**Edits to a Minibinder Against Ribosomal Protein bS6: Supplementary Note**

The target is the small ribosomal subunit protein bS6 from Pseudomonadota.

Target sequence: MAFYETTFIVRPDLTAQQAESVCEKFSALITESKGKMIKTENWGLRTLAYRLNKHRKGHYIHFGYEADASTGIIDKMETLMQQSDDVIRFLTIRADEVTKEPTAMMAQNERKPSRPKADA

Starting minibinder, the first template: GKRIFTQKQARAIVRRLRKPMREMLKAMGIDLDPDKTKARDLSQIFMAVVLNIPAGGKTEEQIEAFLEKQ

Backbone model:
């Protein structure tokens, strides 16, 4: 078992909810292989600095997890990402640690003032 | 060949290549400064930027050159 981080970009014409469903599909592969999801973050729909295969935007999804790479699960997940029409790019790195604390990228994604709503 | 980065390599690359990393973050509208970001968060900065790097571009060459020296 070792720690890993995976970040991938989902095509921008999907809704945020659809992008979450894509994330759930791939994170399920990790848990089905007896891996452990530690952190799942949606960094939001972001402008890309350079066009990636004609796209100017993309949904960034990030997760940190434990997995046993000797099972081939990371290679399997990445092969499925490469074959997916929904995933533009992906990257996995090996980590010494992954915590449950939100990353700095989430601070960039969230700015929500607290305010009472009519239905509250 | 294809290589897998480690979290330590990602942090080192972001620190060594601070200027191109900062330029890419600005172009992406990400308001983070690698010089003011905790070490544990530098790997996510690396991943966000690297996913945007065009194949065969200058930044990719700098990353590969850094890794060849390690």
């Amino acid at each position: 078992m070792a720690f890993y981080e995976t970040t991938f970009i989902v095509r921008p014409d999907l809704t945020a909810q659809q992008a979450e469903s894509v994330c759930e599909k791939f994170s399920a592969l990790i848990t089905e292989s007896k891996g452990k999801m530690i952190k799942t973050e949606n960094w939001g729909l972001r402008t890309l600095a350079y066009r990636l295969n004609k796209h100017r935007k993309g949904h960034y999804i990030h997760f940190g997890y434990e997995a046993d790479a000797s099972t081939g699960i990371i290679d399997k997940m990445e092969t499925l990402m490469q074959q997916s029409d929904d995933v533009i790019r992906f990257l996995t790195i090996r980590a010494d640690e992954v915590t449950k604390e939100p990353t700095a990228m989430m601070a960039q994604n969230e700015r929500k003032p607290s305010r009472p709503k009519a239905d509250a | 060949g294809k290589r897998i980065f480690t979290q330590k390599q990602a942090r080192a690359i972001v620190r060594r290549l601070r200027k191109p990393m900062r330029e890419m973050l600005k172009a992406m509208g990400i308001d983070l400064d690698p010089d003011k970001t905790k070490a544990r968060d530098l790997s996510q900065i690396f991943m966000a930027v690297v996913l945007n790097i065009p194949a065969g571009g200058k930044t990719e060459e700098q990353i590969e050159a850094f890794l060849e020296k390690q």

The structures and every judgement of binding in this note come from computation, not from experiment.

1. The first mutant carries one swap in the binder's second helix, methionine 47 to glutamine, and is predicted to bind more tightly than the template. In the template, Met47 packs on the target's Glu5, Thr6, Thr7, Leu91 and Ile93, a patch that mixes polar and greasy side chains. Gln47 still packs on Thr7, Leu91 and Ile93, and it adds hydrogen bonds to Glu5 and Thr7. A likely reason is that glutamine's polar end can satisfy those two residues, which methionine cannot do, while the rest of the side chain still covers the nonpolar ones. Elsewhere the changes are mixed: binder Ile4 picks up Tyr4 and Thr92 of the target, and Asp41 bonds to the backbone of Ala104, but Phe5 loses its packing on Leu91 and Ile93. This mutant becomes the new template.

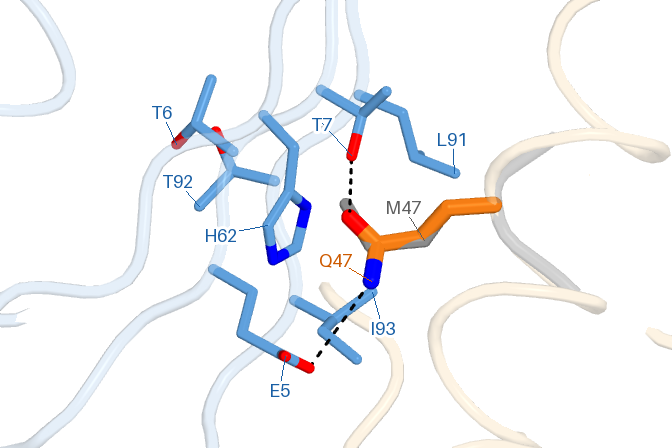
Close-up of methionine 47 to glutamine, with the old side chain in gray, the new one in orange and the target's residues, among them Glu5, Thr7, Leu91 and Ile93, in blue. These views use one predicted model apiece and draw its polar contacts as dashes; only those that persist from model to model count as bonds in the text.

2. Next comes alanine 48 to methionine, one position along the same helix. The swap is predicted to be neutral, so the template stays as it was. Ala48 touches the target mainly through its own backbone, which hydrogen bonds to Tyr60. Met48 instead packs its side chain on the target's Trp43, Tyr60 and Met105, while the backbone bond is no longer seen. The new nonpolar packing may simply offset the lost bond. The pocket evidently has room for a long, flexible side chain here.

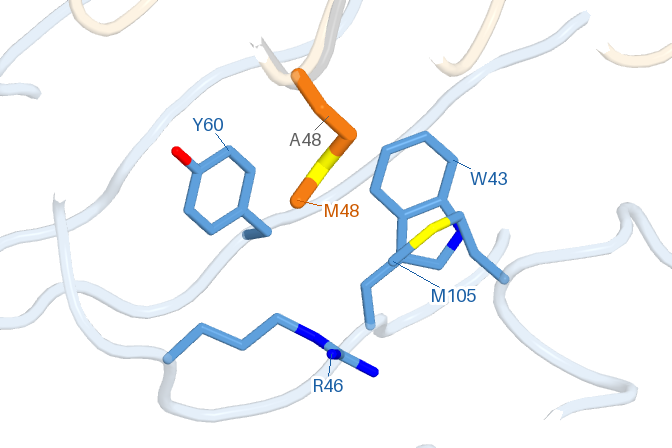
Close-up of alanine 48 to methionine, with the target's Trp43, Arg46, Tyr60 and Met105.

3. Four swaps arrive together in this mutant: lysine 2 to valine, phenylalanine 46 to glutamate, valine 50 to methionine and leucine 51 to tyrosine. It comes out far behind in the prediction, and the template is kept. Lys2, in the leading loop, forms a salt bridge with the target's Glu78. The other three sit on helix 2, where Phe46 and Val50 pack on Leu91, and Leu51 fills a broad nonpolar site made by Thr7, Ile9, Tyr60, Arg89, Phe90 and Leu91. The model finds no dependable placement for the mutant, so its new contacts cannot be described. Putting a charged glutamate against Leu91 is a plausible part of the trouble, but the four swaps are not separated.

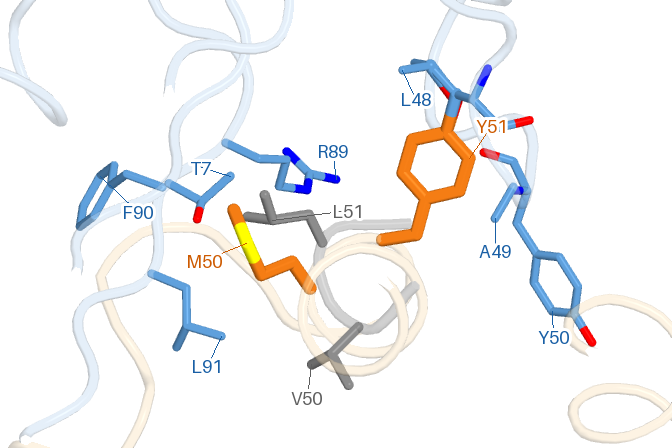
Close-up of leucine 51 to tyrosine and valine 50 to methionine, with target residues including Thr7, Tyr50, Arg89, Phe90 and Leu91.

4. Isoleucine 30 to valine, in the loop after helix 1, is predicted to be neutral. The template does not change. Ile30 packs on the target's Met105; Val30 does the same and also touches Gln108. At the same time, binder Asp41 loses its hydrogen bond to the backbone of Ala104. Both side chains are branched and nonpolar, and valine is only slightly smaller, which probably explains why so little shifts.

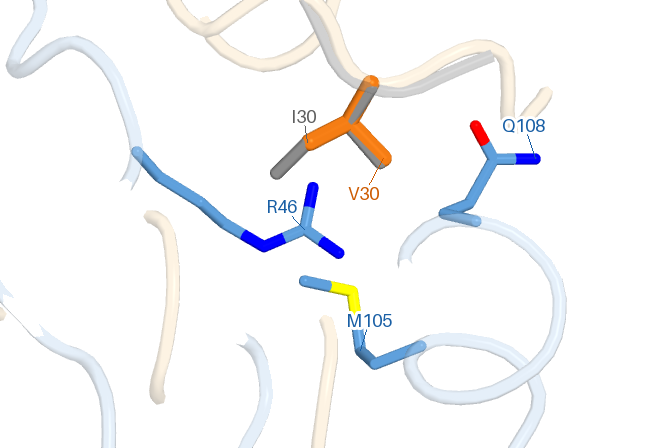
Close-up of isoleucine 30 to valine, with the target's Arg46, Met105 and Gln108.

5. This mutant combines glutamine 7 to histidine, isoleucine 30 to leucine, arginine 40 to isoleucine and isoleucine 53 to valine. The set is predicted to be strongly deleterious, and the template carries on unchanged. In the template, Gln7 at the start of helix 1 pairs backbone to backbone with the target's Arg94, packs on Ala95 and uses its side chain to bond to the backbone of Asp96 and Glu97. Arg40 on helix 2 forms a salt bridge with Glu101, and Ile53 bonds to Arg89 through its backbone. No trustworthy docked arrangement emerges for the mutant. Isoleucine cannot replace arginine's charge opposite Glu101, which may contribute, though blame cannot be assigned to any one swap.

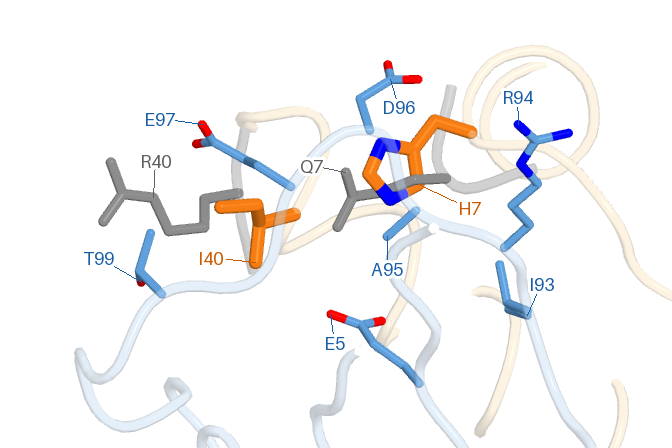
Close-up of glutamine 7 to histidine and arginine 40 to isoleucine, with target residues including Arg94, Ala95, Asp96 and Glu97.

6. Here the swaps are methionine 28 to lysine, lysine 38 to asparagine, aspartate 41 to glutamate and glutamine 47 to glutamate. Together they are predicted to bind much more weakly than the template, which is retained. Met28 on helix 1 packs on the target's Ala49, Lys38 lies only at the fringe near Glu101, and Asp41 both packs on Ala104 and bonds to its backbone. Gln47 bonds to Glu5 and Thr7. The mutant has no reliably predicted pose to compare. One reasonable suspicion is charge: glutamate at position 47 would bring a negative group close to the target's own Glu5.

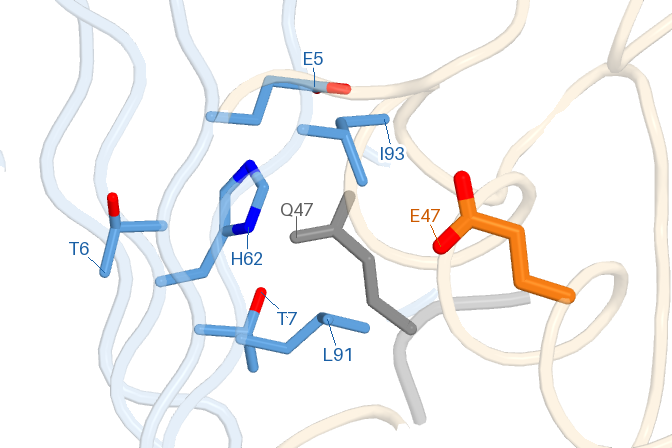
Close-up of glutamine 47 to glutamate, laid onto the earlier design's pose, with target residues including Glu5, Thr7, Leu91 and Ile93.

7. Methionine 24 to arginine is a lone swap on helix 1, and it falls far behind the template in the prediction. The template therefore stands. Met24 packs on the target's Ala49. Arg24 bonds to the backbone of Ala49 and packs on Tyr50, so local contact is not lost. Farther away, however, the binder's Ala48 gives up its backbone bond to Tyr60, and Asp41 gives up its bond to the backbone of Ala104. Arginine's charge may suit this largely nonpolar spot poorly, but the contacts alone do not account for so large a drop.

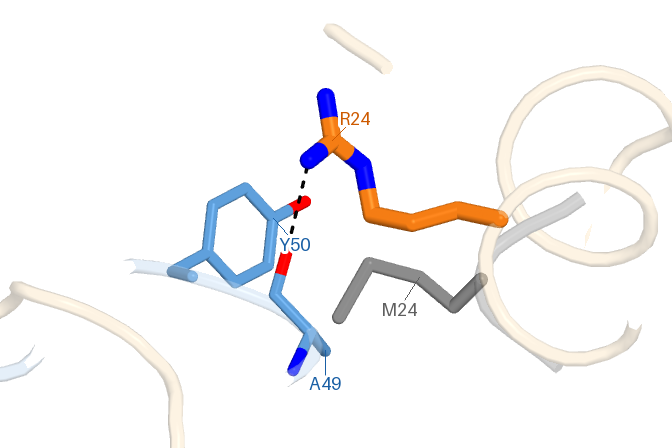
Close-up of methionine 24 to arginine, with the target's Ala49 and Tyr50.

8. Isoleucine 4 to aspartate, methionine 28 to leucine, alanine 48 to isoleucine and phenylalanine 66 to alanine are tested as a set. The prediction is strongly deleterious, and the template remains in place. Ile4, in the leading loop, packs on the target's Tyr4, Thr92 and Ile93; Met28 packs on Ala49; Phe66, on helix 3, packs on Tyr50. With these swaps the computed complex has no well-defined form. Aspartate at position 4 would set a negative charge where a nonpolar side chain had covered Ile93, a likely but unisolated cost.

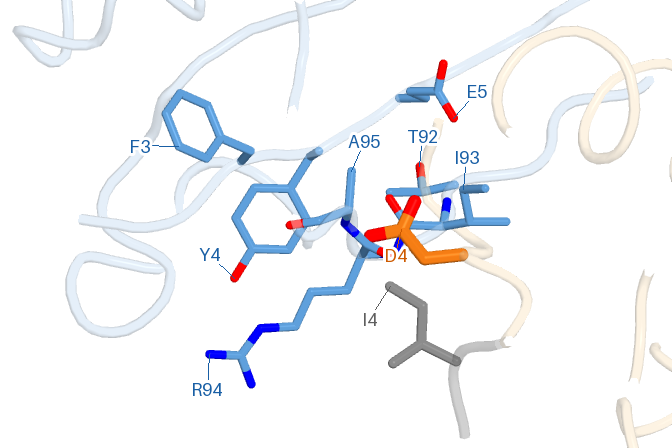
Close-up of isoleucine 4 to aspartate, laid onto the earlier design's pose, with target residues including Tyr4, Thr92, Ile93 and Arg94.

9. At the binder's last residue, glutamine 70 to phenylalanine is predicted to be neutral, leaving the template as before. Gln70 bonds to the target's Tyr50 and packs on it, whereas Phe70 makes no lasting contact. Binder Asn52 gains packing on Leu48, and Asp41 loses its bond to Ala104's backbone. The chain end is probably a minor contributor, since giving up its contact costs so little.

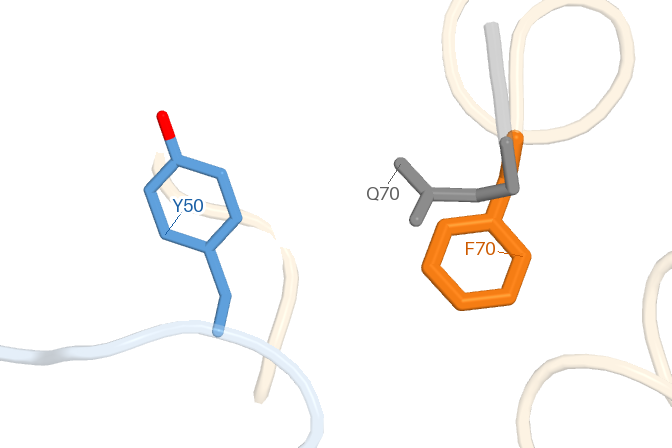
Close-up of glutamine 70 to phenylalanine, with the target's Tyr50.

10. The next mutant brings lysine 38 to tyrosine, phenylalanine 46 to threonine, glutamine 47 to asparagine and phenylalanine 66 to leucine. It is predicted to bind far more weakly, and the template is not replaced. Phe46 packs on Leu91 of the target, Phe66 on Tyr50, and Gln47 joins polar bonds to Glu5 and Thr7 with packing on Leu91 and Ile93. The mutant's binding mode is left unresolved. Threonine and asparagine are both smaller than the residues they replace, so reduced coverage of this patch is a fair guess, with the share of each swap unknown.

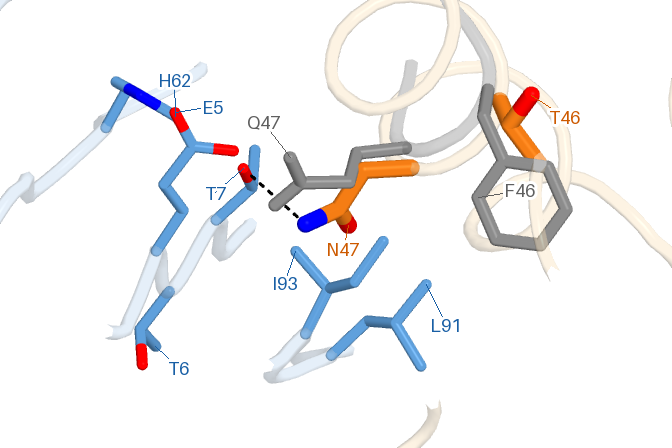
Close-up of glutamine 47 to asparagine and phenylalanine 46 to threonine, with target residues including Glu5, Thr7, Leu91 and Ile93.

11. Position 48 is tried again, alone, with alanine 48 to glutamate. This swap comes out far behind in the prediction, so the template persists. Ala48 had bonded to Tyr60 through its backbone; Glu48 makes only marginal contact with the target's Ala49 and Tyr50, and the whole binder settles in a different pose. Methionine could pack on Trp43, Tyr60 and Met105 from this position. A negative charge is probably a poor match for those mostly nonpolar surroundings.

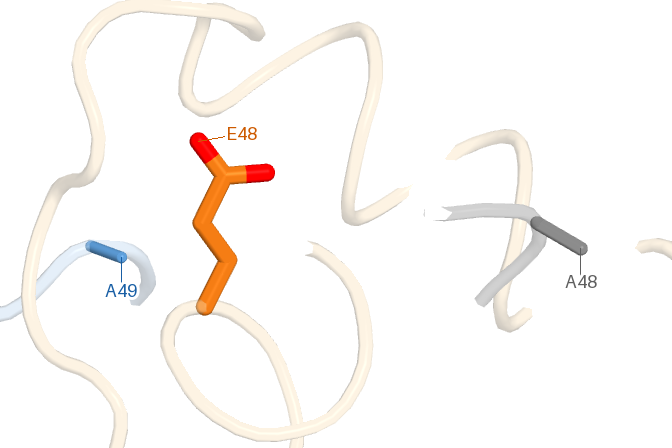
Close-up of alanine 48 to glutamate, the old binder laid onto the new pose, with the target's Ala49.

12. Three aromatic swaps near the start of the chain, isoleucine 4 to phenylalanine, phenylalanine 5 to tyrosine and arginine 11 to phenylalanine, are joined by lysine 38 to tyrosine. The mutant is predicted to be deleterious, and the template is kept. Phe4 holds on to Tyr4 and Thr92 and reaches Ile74, but drops Ile93. Tyr5 preserves the backbone pairing with Arg94. Arg11 and Lys38 had only grazed Asp96 and Glu101, and their aromatic replacements make no steady contact. Losing two positive charges near acidic target residues may explain part of the decline, though the swaps are not tested apart.

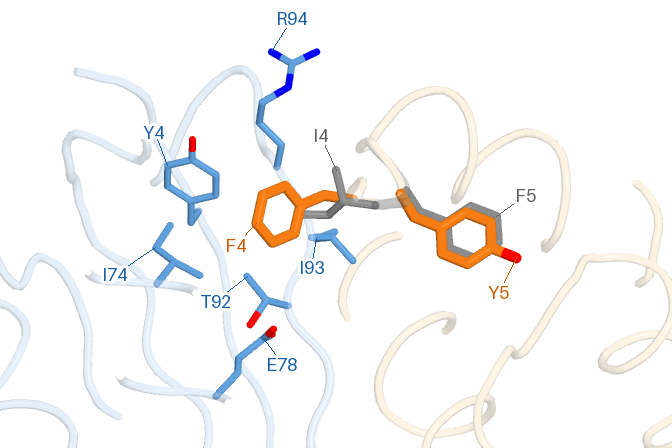
Close-up of isoleucine 4 to phenylalanine and phenylalanine 5 to tyrosine, with target residues including Tyr4, Ile74, Thr92, Ile93 and Arg94.

13. Methionine 28 to alanine, glutamine 44 to glutamate, glutamine 47 to methionine and asparagine 52 to aspartate make up this mutant. Predicted binding is much weaker, and the template goes forward untouched. On helix 2, Gln44 bonds to the target's Glu5 and packs on Trp43 and Thr103, while Asn52 bonds to Tyr60 and to the backbone of Ala49. The model offers no firm arrangement once all four are changed. Glutamate 44 would face the target's Glu5 with like charge, a plausible penalty. The swap at 47 restores the starting residue, which did support a modelled complex, so it is unlikely to explain the collapse by itself.

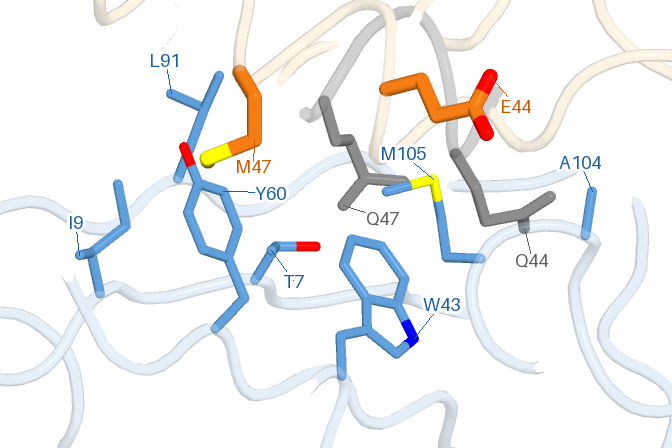
Close-up of glutamine 47 to methionine and glutamine 44 to glutamate, with target residues including Thr7, Trp43, Tyr60 and Leu91.

14. Arginine 40 to histidine, aspartate 41 to glutamate, alanine 48 to proline and lysine 58 to alanine are combined next. The result is predicted to be strongly deleterious; the template does not move. Arg40 pairs with the target's Glu101, Asp41 holds Ala104, and Ala48 bonds to Tyr60 through its backbone. Lys58 has no steady contact to lose. No convincing pose is found for the mutant. Proline fits poorly within a helix, which makes position 48 a natural suspect, but the other swaps remain possible causes.

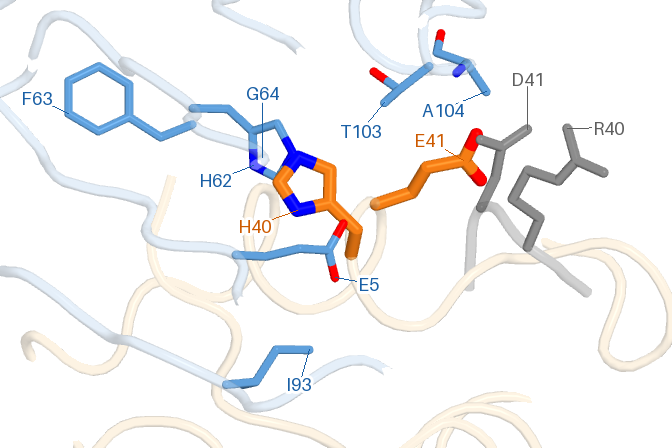
Close-up of aspartate 41 to glutamate and arginine 40 to histidine, laid onto the earlier design's pose, with target residues including Glu5, Ile93, Thr103 and Ala104.

15. Lysine 8 to glutamate, alanine 10 to valine, isoleucine 53 to lysine and phenylalanine 66 to glutamate form the following set. It comes out behind the template in the prediction, so nothing is carried over. Position 8 lacks steady contact before and after, position 10 stays at the edge of Ile93, and Lys53 keeps the backbone bond to Arg89. The clearest local change is at 66, where Phe66 had packed on the target's Tyr50 and Glu66 makes no lasting contact. Losing that aromatic packing is a probable factor, alongside smaller losses at Ile4, Gln7 and Asp31.

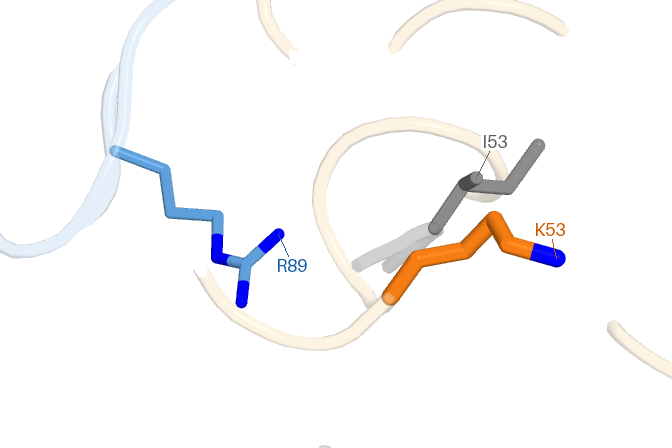
Close-up of isoleucine 53 to lysine, with the target's Arg89.

16. This mutant joins lysine 38 to tyrosine, arginine 40 to threonine, leucine 51 to alanine and phenylalanine 66 to arginine. It is predicted to bind far more weakly, and the template holds. Leu51 has the widest nonpolar contact on helix 2, spanning Thr7, Ile9, Tyr60, Arg89, Phe90 and Leu91 of the target. Arg40 supplies the salt bridge to Glu101, and Phe66 covers Tyr50. The mutant yields no settled pose. Alanine is too small to fill leucine's site, a likely cost, although three other swaps accompany it.

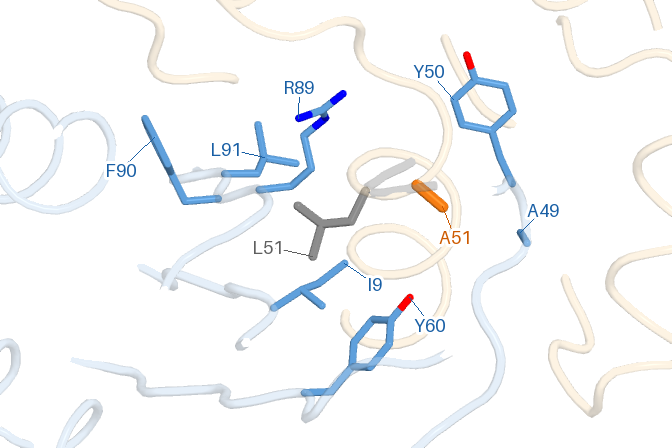
Close-up of leucine 51 to alanine, with target residues including Ile9, Tyr60, Arg89, Phe90 and Leu91.

17. Isoleucine 30 to valine, glutamine 44 to histidine, alanine 48 to methionine and asparagine 52 to glutamate are made together. The mutant is predicted to be beneficial and becomes the new template. Val30 still packs on the target's Met105, and His44 keeps both the bond to Glu5 and the packing on Trp43 and Thr103. Met48 packs on Trp43, Tyr60 and Met105, this time with its backbone bond to Tyr60 intact. Glu52 packs on Leu48 and Ala49, bonds to Tyr60 and reaches the backbone of both Ala49 and Tyr50. Ile4 loses Tyr4 and Thr92, and Leu32 loses Gln108. The valine and methionine swaps were each neutral alone, so the gain may rest on His44, on Glu52 or on the combination; glutamate's longer side chain, with its extra backbone bond, is one possible source.

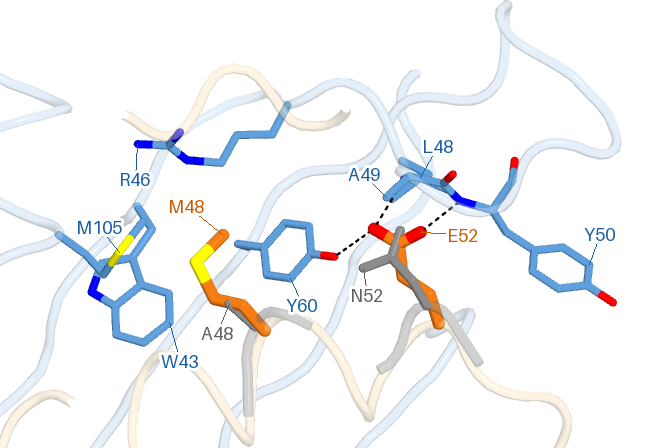
Close-up of asparagine 52 to glutamate and alanine 48 to methionine, with target residues including Trp43, Ala49, Tyr50, Tyr60 and Met105.

The last mutant is the best design overall. It differs from the starting minibinder by five swaps, at positions 30, 44, 47, 48 and 52, and is predicted to bind far more tightly, with a confidently modelled interface.

Final design: GKRIFTQKQARAIVRRLRKPMREMLKAMGVDLDPDKTKARDLSHIFQMVVLEIPAGGKTEEQIEAFLEKQ

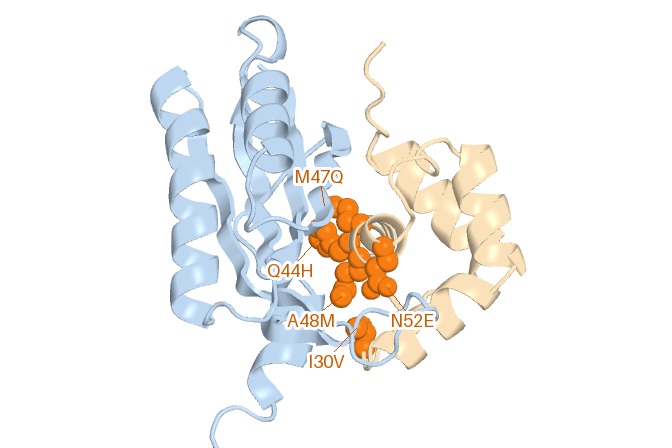
The whole final complex, with the target in pale blue, the binder in pale orange and the side chains that differ from the start shown as orange spheres.

Taken together, the predictions favor a binder whose second helix carries most of the interface. Leucine 51 should stay large and nonpolar to fill the site around Ile9, Tyr60, Phe90 and Leu91, and Phe46 and Val50 support it against Leu91. Mutants altering these positions fare badly, though always in company with other swaps. Position 47 wants a side chain that is polar at its tip yet long enough to pack: glutamine beats methionine in a direct comparison, while glutamate and asparagine appear only in failing sets.

Position 48 accepts alanine or methionine but not glutamate, a result seen with single swaps; isoleucine and proline are doubtful, having been tried only in groups. At 44, a neutral or aromatic polar residue such as glutamine or histidine can serve Glu5 and Trp43, and an added negative charge there looks risky. Glutamate at 52 fits the best design, but its own contribution is untested. Arg40 is worth keeping opposite Glu101, as is Asp41 beside Ala104, again with the caution that neither was changed alone.

On helix 1, position 24 favors methionine over arginine against Ala49, and Met28 is best left nonpolar, although even its nonpolar replacements appeared only in failing groups. In the loops, Ile4 suits the nonpolar surface at Ile93, and position 30 tolerates isoleucine or valine. Phe66 offers useful aromatic packing on Tyr50, whereas the chain end at 70 seems free to vary. The main things to avoid are negative charge near Glu5, charge in the nonpolar sites, and small residues where helix 2 must fill space.